# Fitting a helical minibinder to a basic patch on a topoisomerase

The site on this topoisomerase from Nitrososphaerota poses a problem of mixed chemistry. Flexible lysines and arginines surround a modest patch of uncharged side chains, beside a strand that carries an aspartate. A binder has to cover that patch while accommodating the charged and polar groups it takes away from water.

Target sequence: MLVSEQEILELKEFIFQLNAIENGVVIVEGKRDSNALRKIGYTGKVLEFHRFTGMINFTDSVAKFERLIILFDRDKKGRTLTGKTIQLLQRRTKVDLTFKRKLRIITKGKIMFIEQLVSYESYLA

Starting minibinder, 66 residues: NNKVGDPRLDKFALFMYDVYEDLKKDAEKKGSPDAKFYDRVADAYIAIIDDYIEGVEEQEAAEEQQ

Modelled complex:
Amino acid sequence: MLVSEQEILELKEFIFQLNAIENGVVIVEGKRDSNALRKIGYTGKVLEFHRFTGMINFTDSVAKFERLIILFDRDKKGRTLTGKTIQLLQRRTKVDLTFKRKLRIITKGKIMFIEQLVSYESYLA
Amino acid sequence: NNKVGDPRLDKFALFMYDVYEDLKKDAEKKGSPDAKFYDRVADAYIAIIDDYIEGVEEQEAAEEQQ
């Protein structure tokens, strides 16, 4: 409800920048997260951690991509997935936390779960 | 870059977090009061993980400004 015009403008720019990434893949935890990204206007490739059979299968499967844009949730589980992903993939491909950082700043830390981004959909129409 | 120091410490913290989360969950199933202790230990390791992630974010932000 209380979303400033500045926050909306910054989130539109965030989505524009995210959509402009070539040869990058956004990584989220699950289906609700990928759906939320679609609802706010992301049109690029997204992969869901939970569609893989564990951490090793995930990292071996995604190491082939040039750039992994990590957008796990900010709860304890999401933070451990972020850390594990950095540790296992940092030397194999580009692990990019830029958008994770920008999203936290834009939303002022209000978004704990990526799926909560659906709450912005009506503002971005 | 080298703020955390030893990258083996981050791998160890990730492993130990999993260990204490499993101990916590087992204690919760059994109704053991030890669940709270295991949770506090897991929280200490998640704090190390948070520092690790934050360091990587800070490095990315610095590189973006170059």
């Amino acid at each position: 409800m209380l979303v400033s015009e500045q926050e909306i403008l910054e989130l539109k720019e965030f989505i524009f920048q995210l959509n402009a990434i070539e040869n990058g893949v956004v990584i989220v935890e699950g289906k609700r997260d990928s759906n939320a990204l679609r609802k706010i206007g992301y049109t690029g490739k997204v992969l869901e951690f939970h569609r893989f059979t564990g951490m090793i299968n995930f990292t071996d499967s995604v190491a082939k991509f040039e750039r992994l844009i990590i957008l796990f949730d900010r709860d304890k589980k999401g933070r451990t997935l972020t850390g594990k992903t950095i540790q296992l993939l940092q030397r194999r491909t580009k692990v990019d936390l830029t958008f994770k950082r920008k999203l936290r700043i834009i939303t002022k830390g209000k978004i704990m779960f990526i799926e909560q981004l659906v709450s912005y959909e009506s503002y971005l129409a | 870059n080298n703020k955390v120091g030893d990258p083996r410490l981050d791998k160890f913290a990730l492993f130990m977090y999993d260990v204490y989360e499993d101990l916590k969950k087992d204690a919760e199933k059994k109704g053991s009061p030890d669940a709270k202790f295991y949770d506090r230990v897991a929280d200490a390791y998640i704090a190390i993980i948070d520092d690790y992630i934050e360091g990587v974010e800070e490095q990315e932000a610095a590189e973006e400004q170059q």

The binder lays two helices against the site, which comprises a target helix bearing Lys76 through Gln90 and a second stretch from Val95 to Arg104. Every structure here is computed rather than measured, as is every judgment that an edit strengthens, weakens or preserves binding. Each mutant is compared with the parent, meaning the best design up to that point. Edits are always in the binder, and residues numbered above 66 belong to the target.

## 1. Ile53 to Val

Ile53, in helix 2, rests against the target's Arg79, Thr82 and Gly83. Shortening it to valine has essentially no predicted effect, and the parent stays. Val53 keeps Thr82 and trades the other contacts for Ile86, while binder Ile46 picks up Lys76. A smaller branched side chain seems to serve equally well.

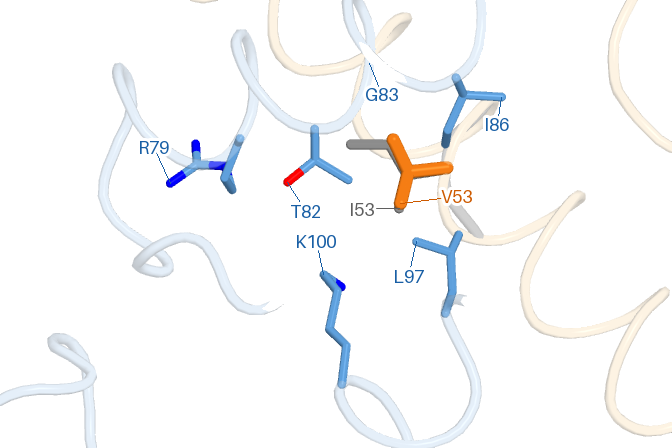
Ile53 to Val, with the old side chain in gray, the new one in orange and target residues, including Arg79, Thr82 and Ile86, in blue. In every panel, a dashed line is a polar contact in that particular model; the text follows the consensus of the predictions, so the two can differ.

## 2. Asp18 to Asn

Asp18, in helix 1, forms a salt bridge with the target's Lys84. The calculation strongly disfavors its neutral counterpart, asparagine. The binder adopts a different pose, in which Asn18 lies against Gln87 and hydrogen-bonds to it. Since the side chains are nearly the same size, the charge probably helps hold helix 1 in position.

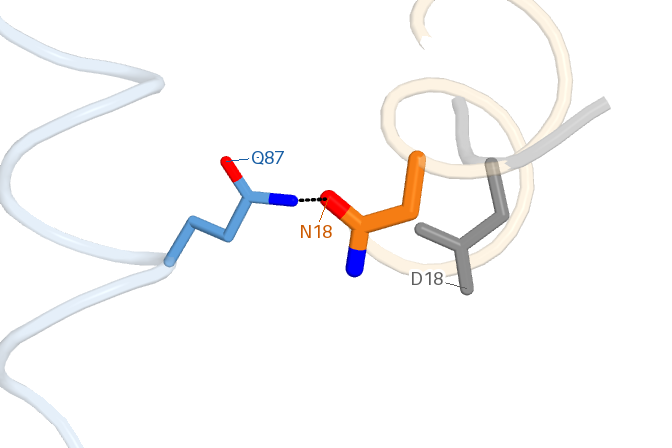
Asp18 to Asn near target Gln87, with the old binder laid onto the new pose.

## 3. Tyr52 to Phe

Tyr52 of helix 2 covers the target's Gly83 and Ile86, and phenylalanine removes only its hydroxyl. The result is a large predicted loss. The mutant cannot be placed reliably on the target. Tyr52 shows no hydrogen bond across the interface, so its contacts do not explain this sensitivity.

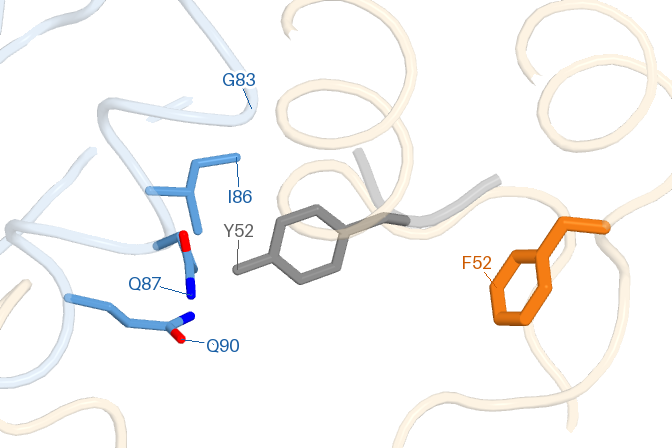
Tyr52 to Phe, laid onto the parent's pose beside target Gly83, Ile86, Gln87 and Gln90.

## 4. Glu60 to Lys

Late in helix 2, Glu60 touches the target's Leu97 and hydrogen-bonds to the backbone of Leu97 and Thr98, but sits near the like charge of Asp96. Reversing its charge with lysine is expected to hurt badly. No dependable pose emerges. Lysine might complement Asp96, yet it cannot accept hydrogen bonds from the backbone, which may matter more.

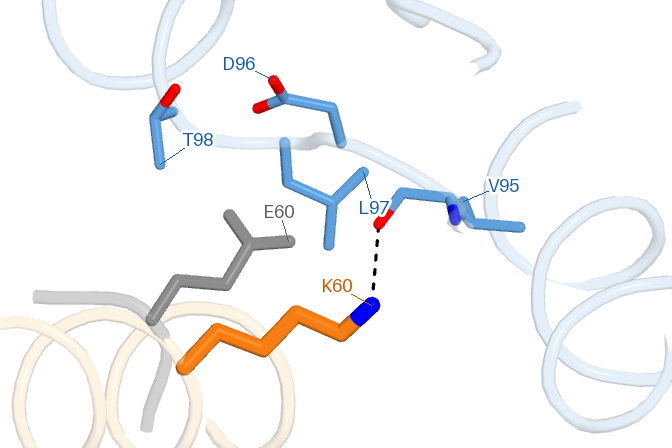
Glu60 to Lys beside target Val95, Asp96, Leu97 and Thr98.

## 5. Leu14 to Tyr

Leu14, in helix 1, nestles among the target's Thr80, Gly83 and Lys84. With tyrosine there, the predicted effect is negative. Tyr14 hydrogen-bonds to the Gly83 backbone and contacts Gly83, Lys84 and Gln87, but leaves Thr80. The long, flat ring may fit this shallow spot less well than leucine, despite the added bond.

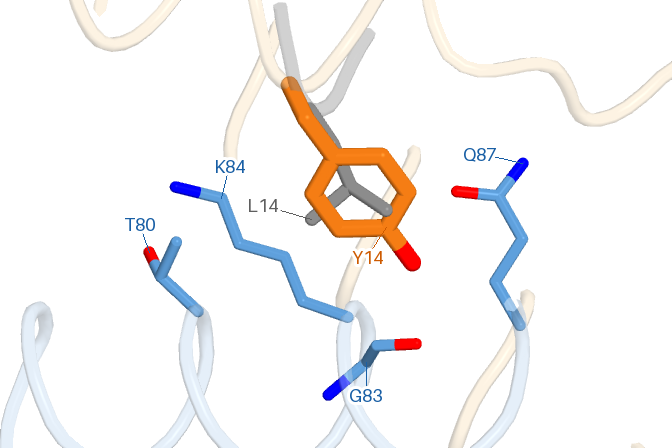
Leu14 to Tyr among target Thr80, Gly83, Lys84 and Gln87.

## 6. Ile53 to His

This edit puts histidine where Ile53 meets the target's Arg79, Thr82 and Gly83, in the middle of the interface. It is heavily disfavored by the calculation, which finds no convincing placement for the binder. Given that valine is tolerated, the position appears to need a compact nonpolar group and to have little room for a polar ring.

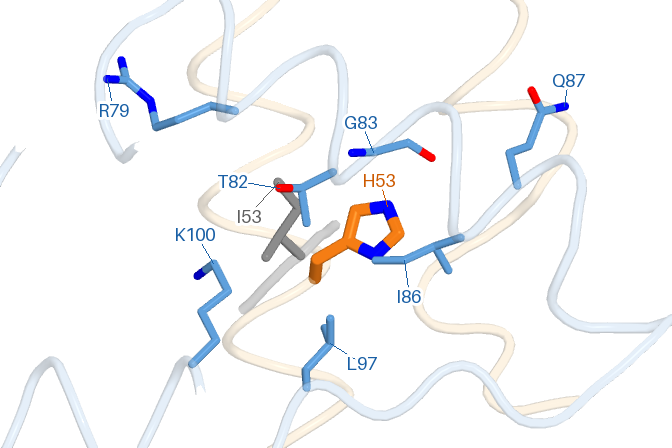
Ile53 to His, laid onto the parent's pose near target Arg79, Thr82, Gly83 and Ile86.

## 7. Tyr17 to Lys

Tyr17 of helix 1 leans on the target's Thr80. Lysine in its place brings a large predicted loss. Lys17 finds no lasting partner and the pose shifts, separating binder Asp39 from Lys76, Ile46 from Arg79 and Tyr52 from Gly83. A plausible cause is the new positive charge facing an already basic surface around Lys76.

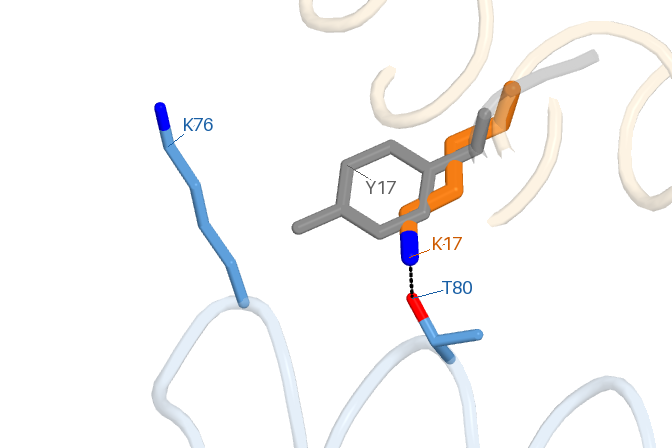
Tyr17 to Lys with target Lys76 and Thr80.

## 8. Glu60 to Gln

Glu60 bonds to the target backbone at Leu97 and Thr98, close to Asp96, and glutamine offers the same shape without the charge. The edit is expected to help, and this mutant becomes the parent.

Gln60 still touches Leu97 and now hydrogen-bonds to the backbone of Val95 and Leu97. The target's Arg101 switches its salt bridge from binder Glu64 to Glu58. The amide probably relieves repulsion from Asp96 and, unlike lysine, can both donate and accept hydrogen bonds.

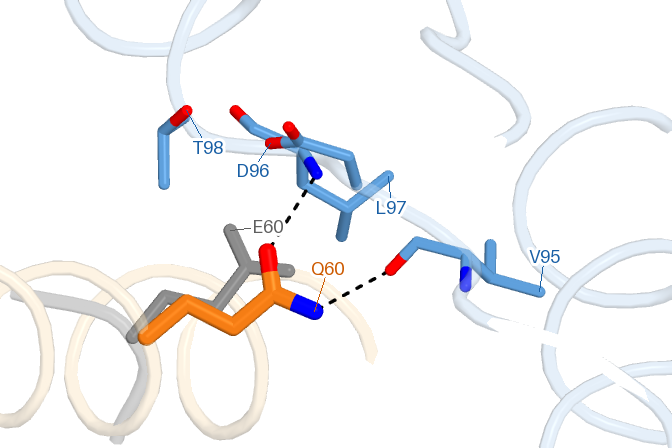
Glu60 to Gln alongside target Val95, Asp96, Leu97 and Thr98.

## 9. Ala47 to Asn

Ala47 lies in helix 2 without any persistent contact with the target. The calculation is indifferent to asparagine here, so the edit is not kept. Asn47 also fails to engage the target, which is presumably why its extra size and polarity matter little.

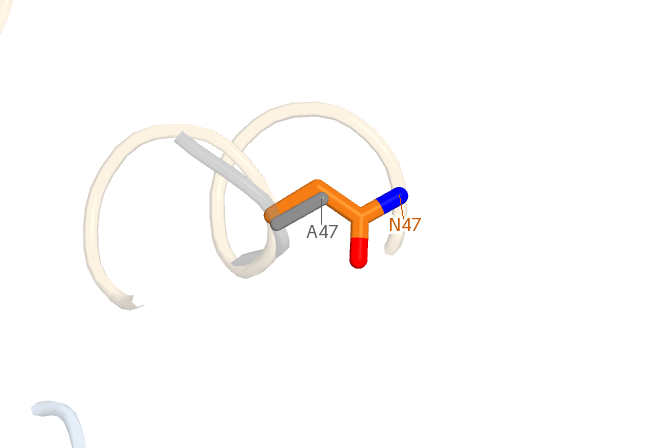
Ala47 to Asn, with no target residue near enough to be drawn.

## 10. Glu58 to Gln

In the current parent, Glu58 of helix 2 pairs with the target's Arg101. Neutralizing it leaves predicted binding about the same, and the parent is retained. Gln58 loses the salt bridge and gains nothing in its place. That pairing appears dispensable, perhaps because it lies at the water-exposed edge of the interface.

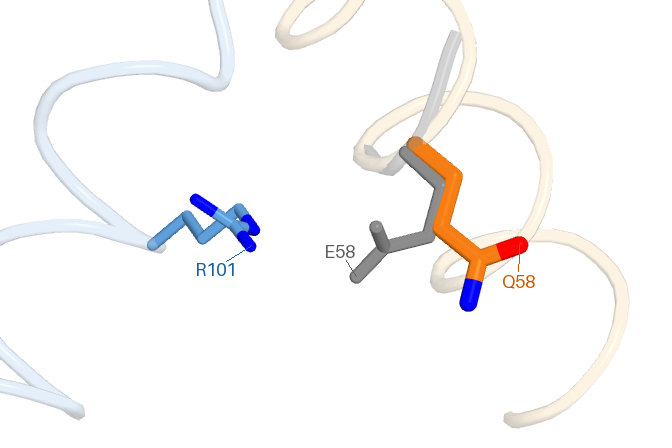
Glu58 to Gln near target Arg101.

## 11. Asp18 to Asn

Asparagine again replaces Asp18, the partner of the target's Lys84, this time in the parent carrying Gln60. The predicted effect is negative. Asn18 only grazes Lys84, and binder Val56 loses contact with Ile86. The penalty is milder than in mutant 2, but both backgrounds suggest that an amide cannot stand in for this carboxylate.

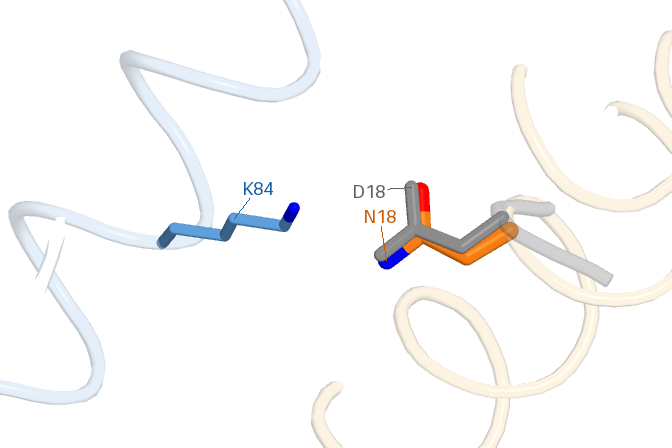
Asp18 to Asn beside target Lys84.

## 12. Glu58 to Arg

Here arginine reverses the charge of Glu58, which bridges to the target's Arg101. Neither a gain nor a loss is predicted, and the parent stays. Arg58 makes no stable contact with the target and can probably turn toward solvent. Together with the glutamine mutant, this suggests that a modelled salt bridge need not contribute much.

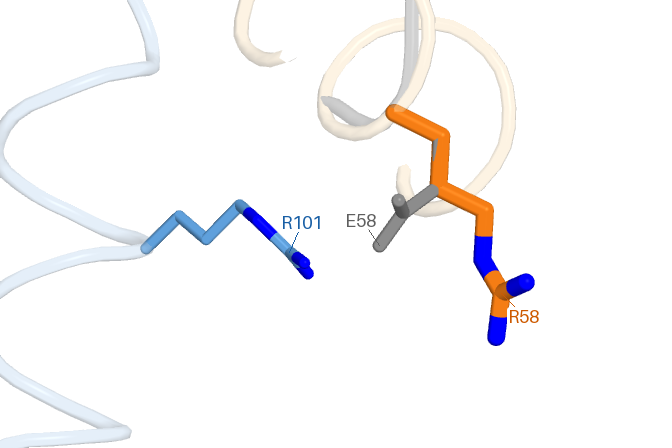
Glu58 to Arg near target Arg101.

## 13. Glu57 to Asp

Glu57 of helix 2 lies along the target's Leu97 and Arg101 and forms salt bridges with Lys100 and Arg104. Aspartate, shorter by one methylene, is strongly disfavored by the calculation. The binder moves to another pose, where Asp57 pairs with Arg74. Charge alone seems insufficient: the original partners probably require the reach of glutamate.

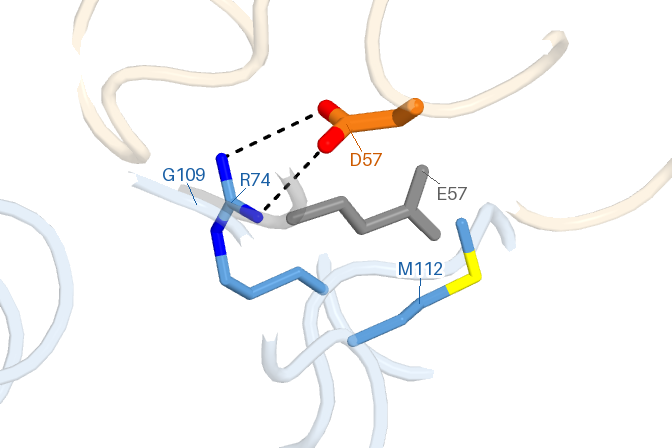
Glu57 to Asp with target Arg74, Gly109 and Met112, the old binder laid onto the new pose.

## 14. Asp10 to His

Asp10, early in helix 1, makes only glancing contact with the target's Gln87. Histidine brings a predicted gain and is carried forward with Gln60 in the new parent.

His10 settles against Gly83 and hydrogen-bonds to its backbone. Glycine has no side chain to shield the main chain, which may let the ring approach closely. Elsewhere, binder Ile46 gains Lys76, while Tyr52 leaves Gly83 and Ile86, and Ile53 leaves Arg79. The new interactions apparently outweigh the packing given up.

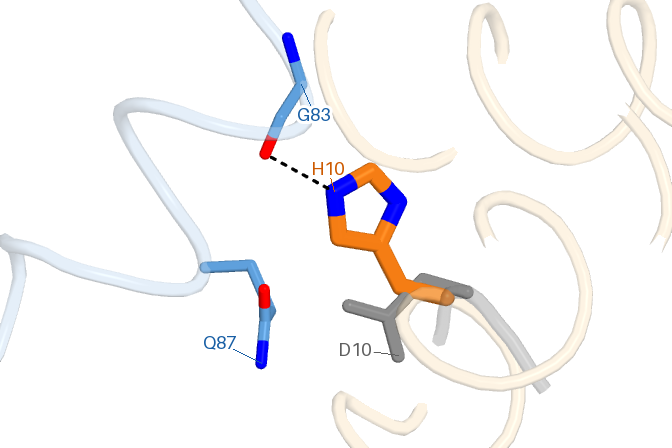
Asp10 to His with target Gly83 and Gln87.

## 15. Asp39 to Met

Near the start of helix 2, Asp39 joins binder Asp43 in pairing with the target's Lys76. Methionine is expected to hurt severely. The model yields no trustworthy pose, so new contacts cannot be assigned. The charge at position 39 may secure this end of the helix in a way that Asp43 alone cannot.

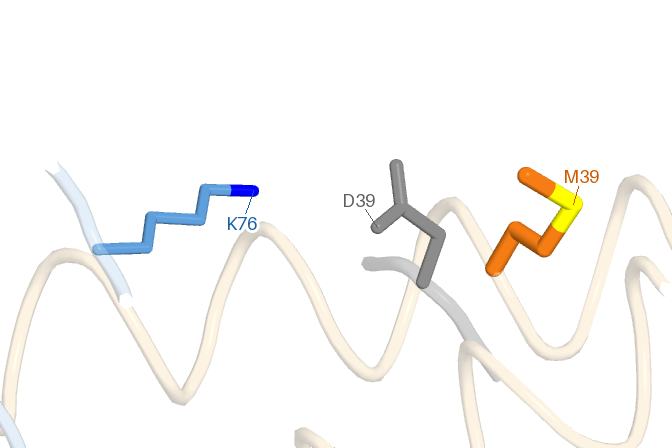
Asp39 to Met, laid onto the parent's pose beside target Lys76.

## 16. Leu14 to Pro

In this parent, Leu14 contacts the target's Gly83, Lys84 and Gln87. The calculation disfavors proline. Pro14 keeps Gly83 and Lys84, binder Phe15 reaches Lys84 and Leu88, and Tyr52 regains Ile86. However, His10 loses its hold on Gly83, and Asp39 its bridge to Lys76. Proline lacks a backbone NH and may distort helix 1 enough to displace its neighbors.

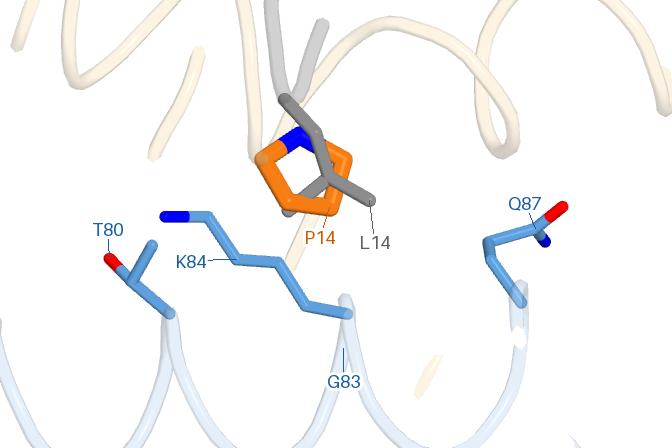
Leu14 to Pro among target Thr80, Gly83, Lys84 and Gln87.

## 17. Asp50 to Leu

Asp50, midway along helix 2, both touches the target's Arg79 and forms a salt bridge with it. For leucine, the predicted effect is strongly negative. Leu50 sits against Arg79 and Thr82, but the bridge is gone and binder Ile46 loses Lys76. Nonpolar contact probably cannot repay the cost of covering an arginine without a countercharge.

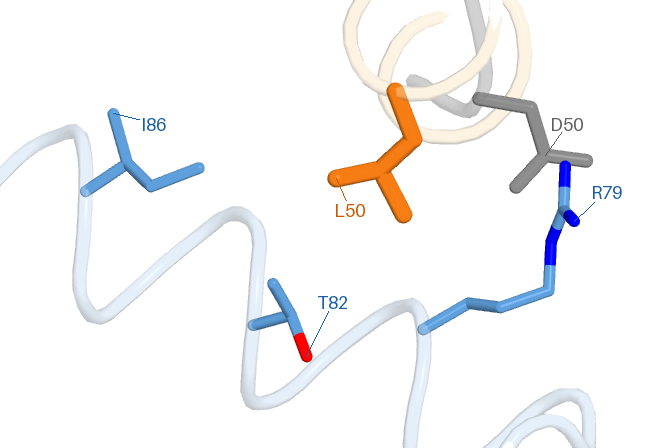
Asp50 to Leu with target Arg79, Thr82 and Ile86.

## 18. Gln60 to Arg

Gln60 hydrogen-bonds to the target backbone at Val95 and Leu97. A large predicted loss follows its replacement by arginine. Arg60 retains only the bond to Val95, binder Glu57 and Glu58 both lose Arg101, and Ile46 loses Lys76. Like lysine, arginine is long, positive and unable to accept hydrogen bonds, which likely suits this backbone poorly even with Asp96 nearby.

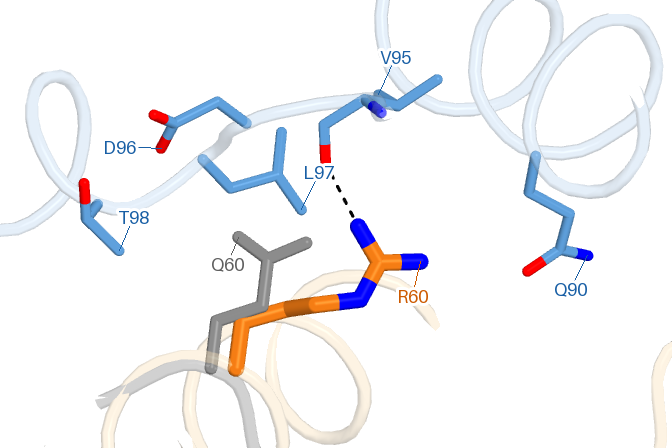
Gln60 to Arg near target Gln90, Val95, Asp96, Leu97 and Thr98.

## 19. Tyr17 to Ser

Serine removes the ring with which Tyr17 meets the target's Thr80. Predicted binding is essentially unchanged, and the parent stands. Ser17 has no consistent target contact, and binder Ile46 loses Arg79. Binder Glu21 now bridges to Lys76, though binder Lys24 also approaches that like charge. The ring appears expendable, which points to the added charge as the trouble in mutant 7.

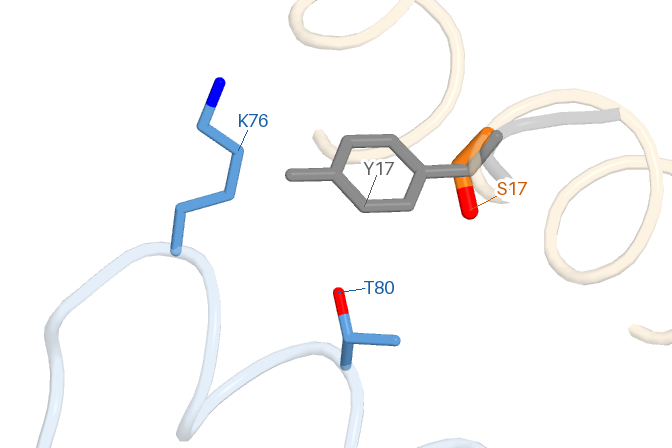
Tyr17 to Ser with target Lys76 and Thr80.

## The best design and what the target wants

The highest-ranked design is mutant 14, which carries Asp10 to His and Glu60 to Gln. Its predicted gain over the starting design is large, and its interface is modelled with confidence.

Final sequence: NNKVGDPRLHKFALFMYDVYEDLKKDAEKKGSPDAKFYDRVADAYIAIIDDYIEGVEEQQAAEEQQ

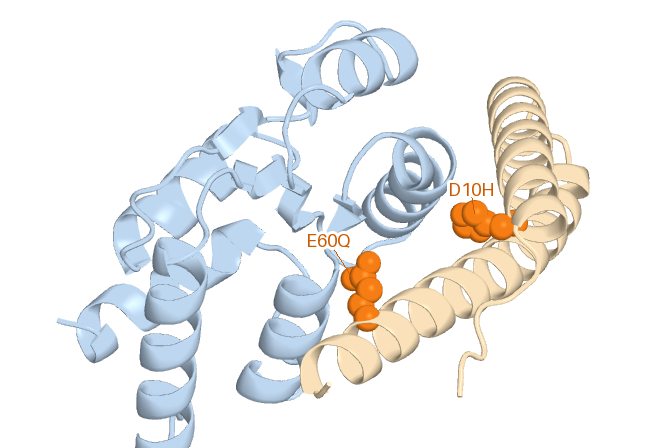
The whole final complex, with the target in pale blue, the binder in pale orange and the edited side chains, His10 and Gln60, as orange spheres.

The predictions favor acidic side chains placed precisely against the target's basic ones: Asp18 at Lys84, Asp39 at Lys76, Asp50 at Arg79, and Glu57 at Lys100 and Arg104. Length appears to count along with charge, at least at position 57. Where the target presents backbone, they favor side chains able to hydrogen-bond to it, with His10 at Gly83 and the neutral amide of Gln60 at Val95 and Leu97.

Between these polar anchors, the calculation prefers aliphatic packing, with leucine at binder position 14 and isoleucine or valine at 53. It also prefers tyrosine to phenylalanine at 52, although that result is unexplained and comes from a parent without His10. Positions 47 and 58 tolerate the edits tried, and 17 accepts serine.

The predictions argue against removing the anchoring carboxylates, shortening Glu57, or placing a positive charge at binder position 17 or 60. They also discourage histidine at 53 and tyrosine or proline at 14.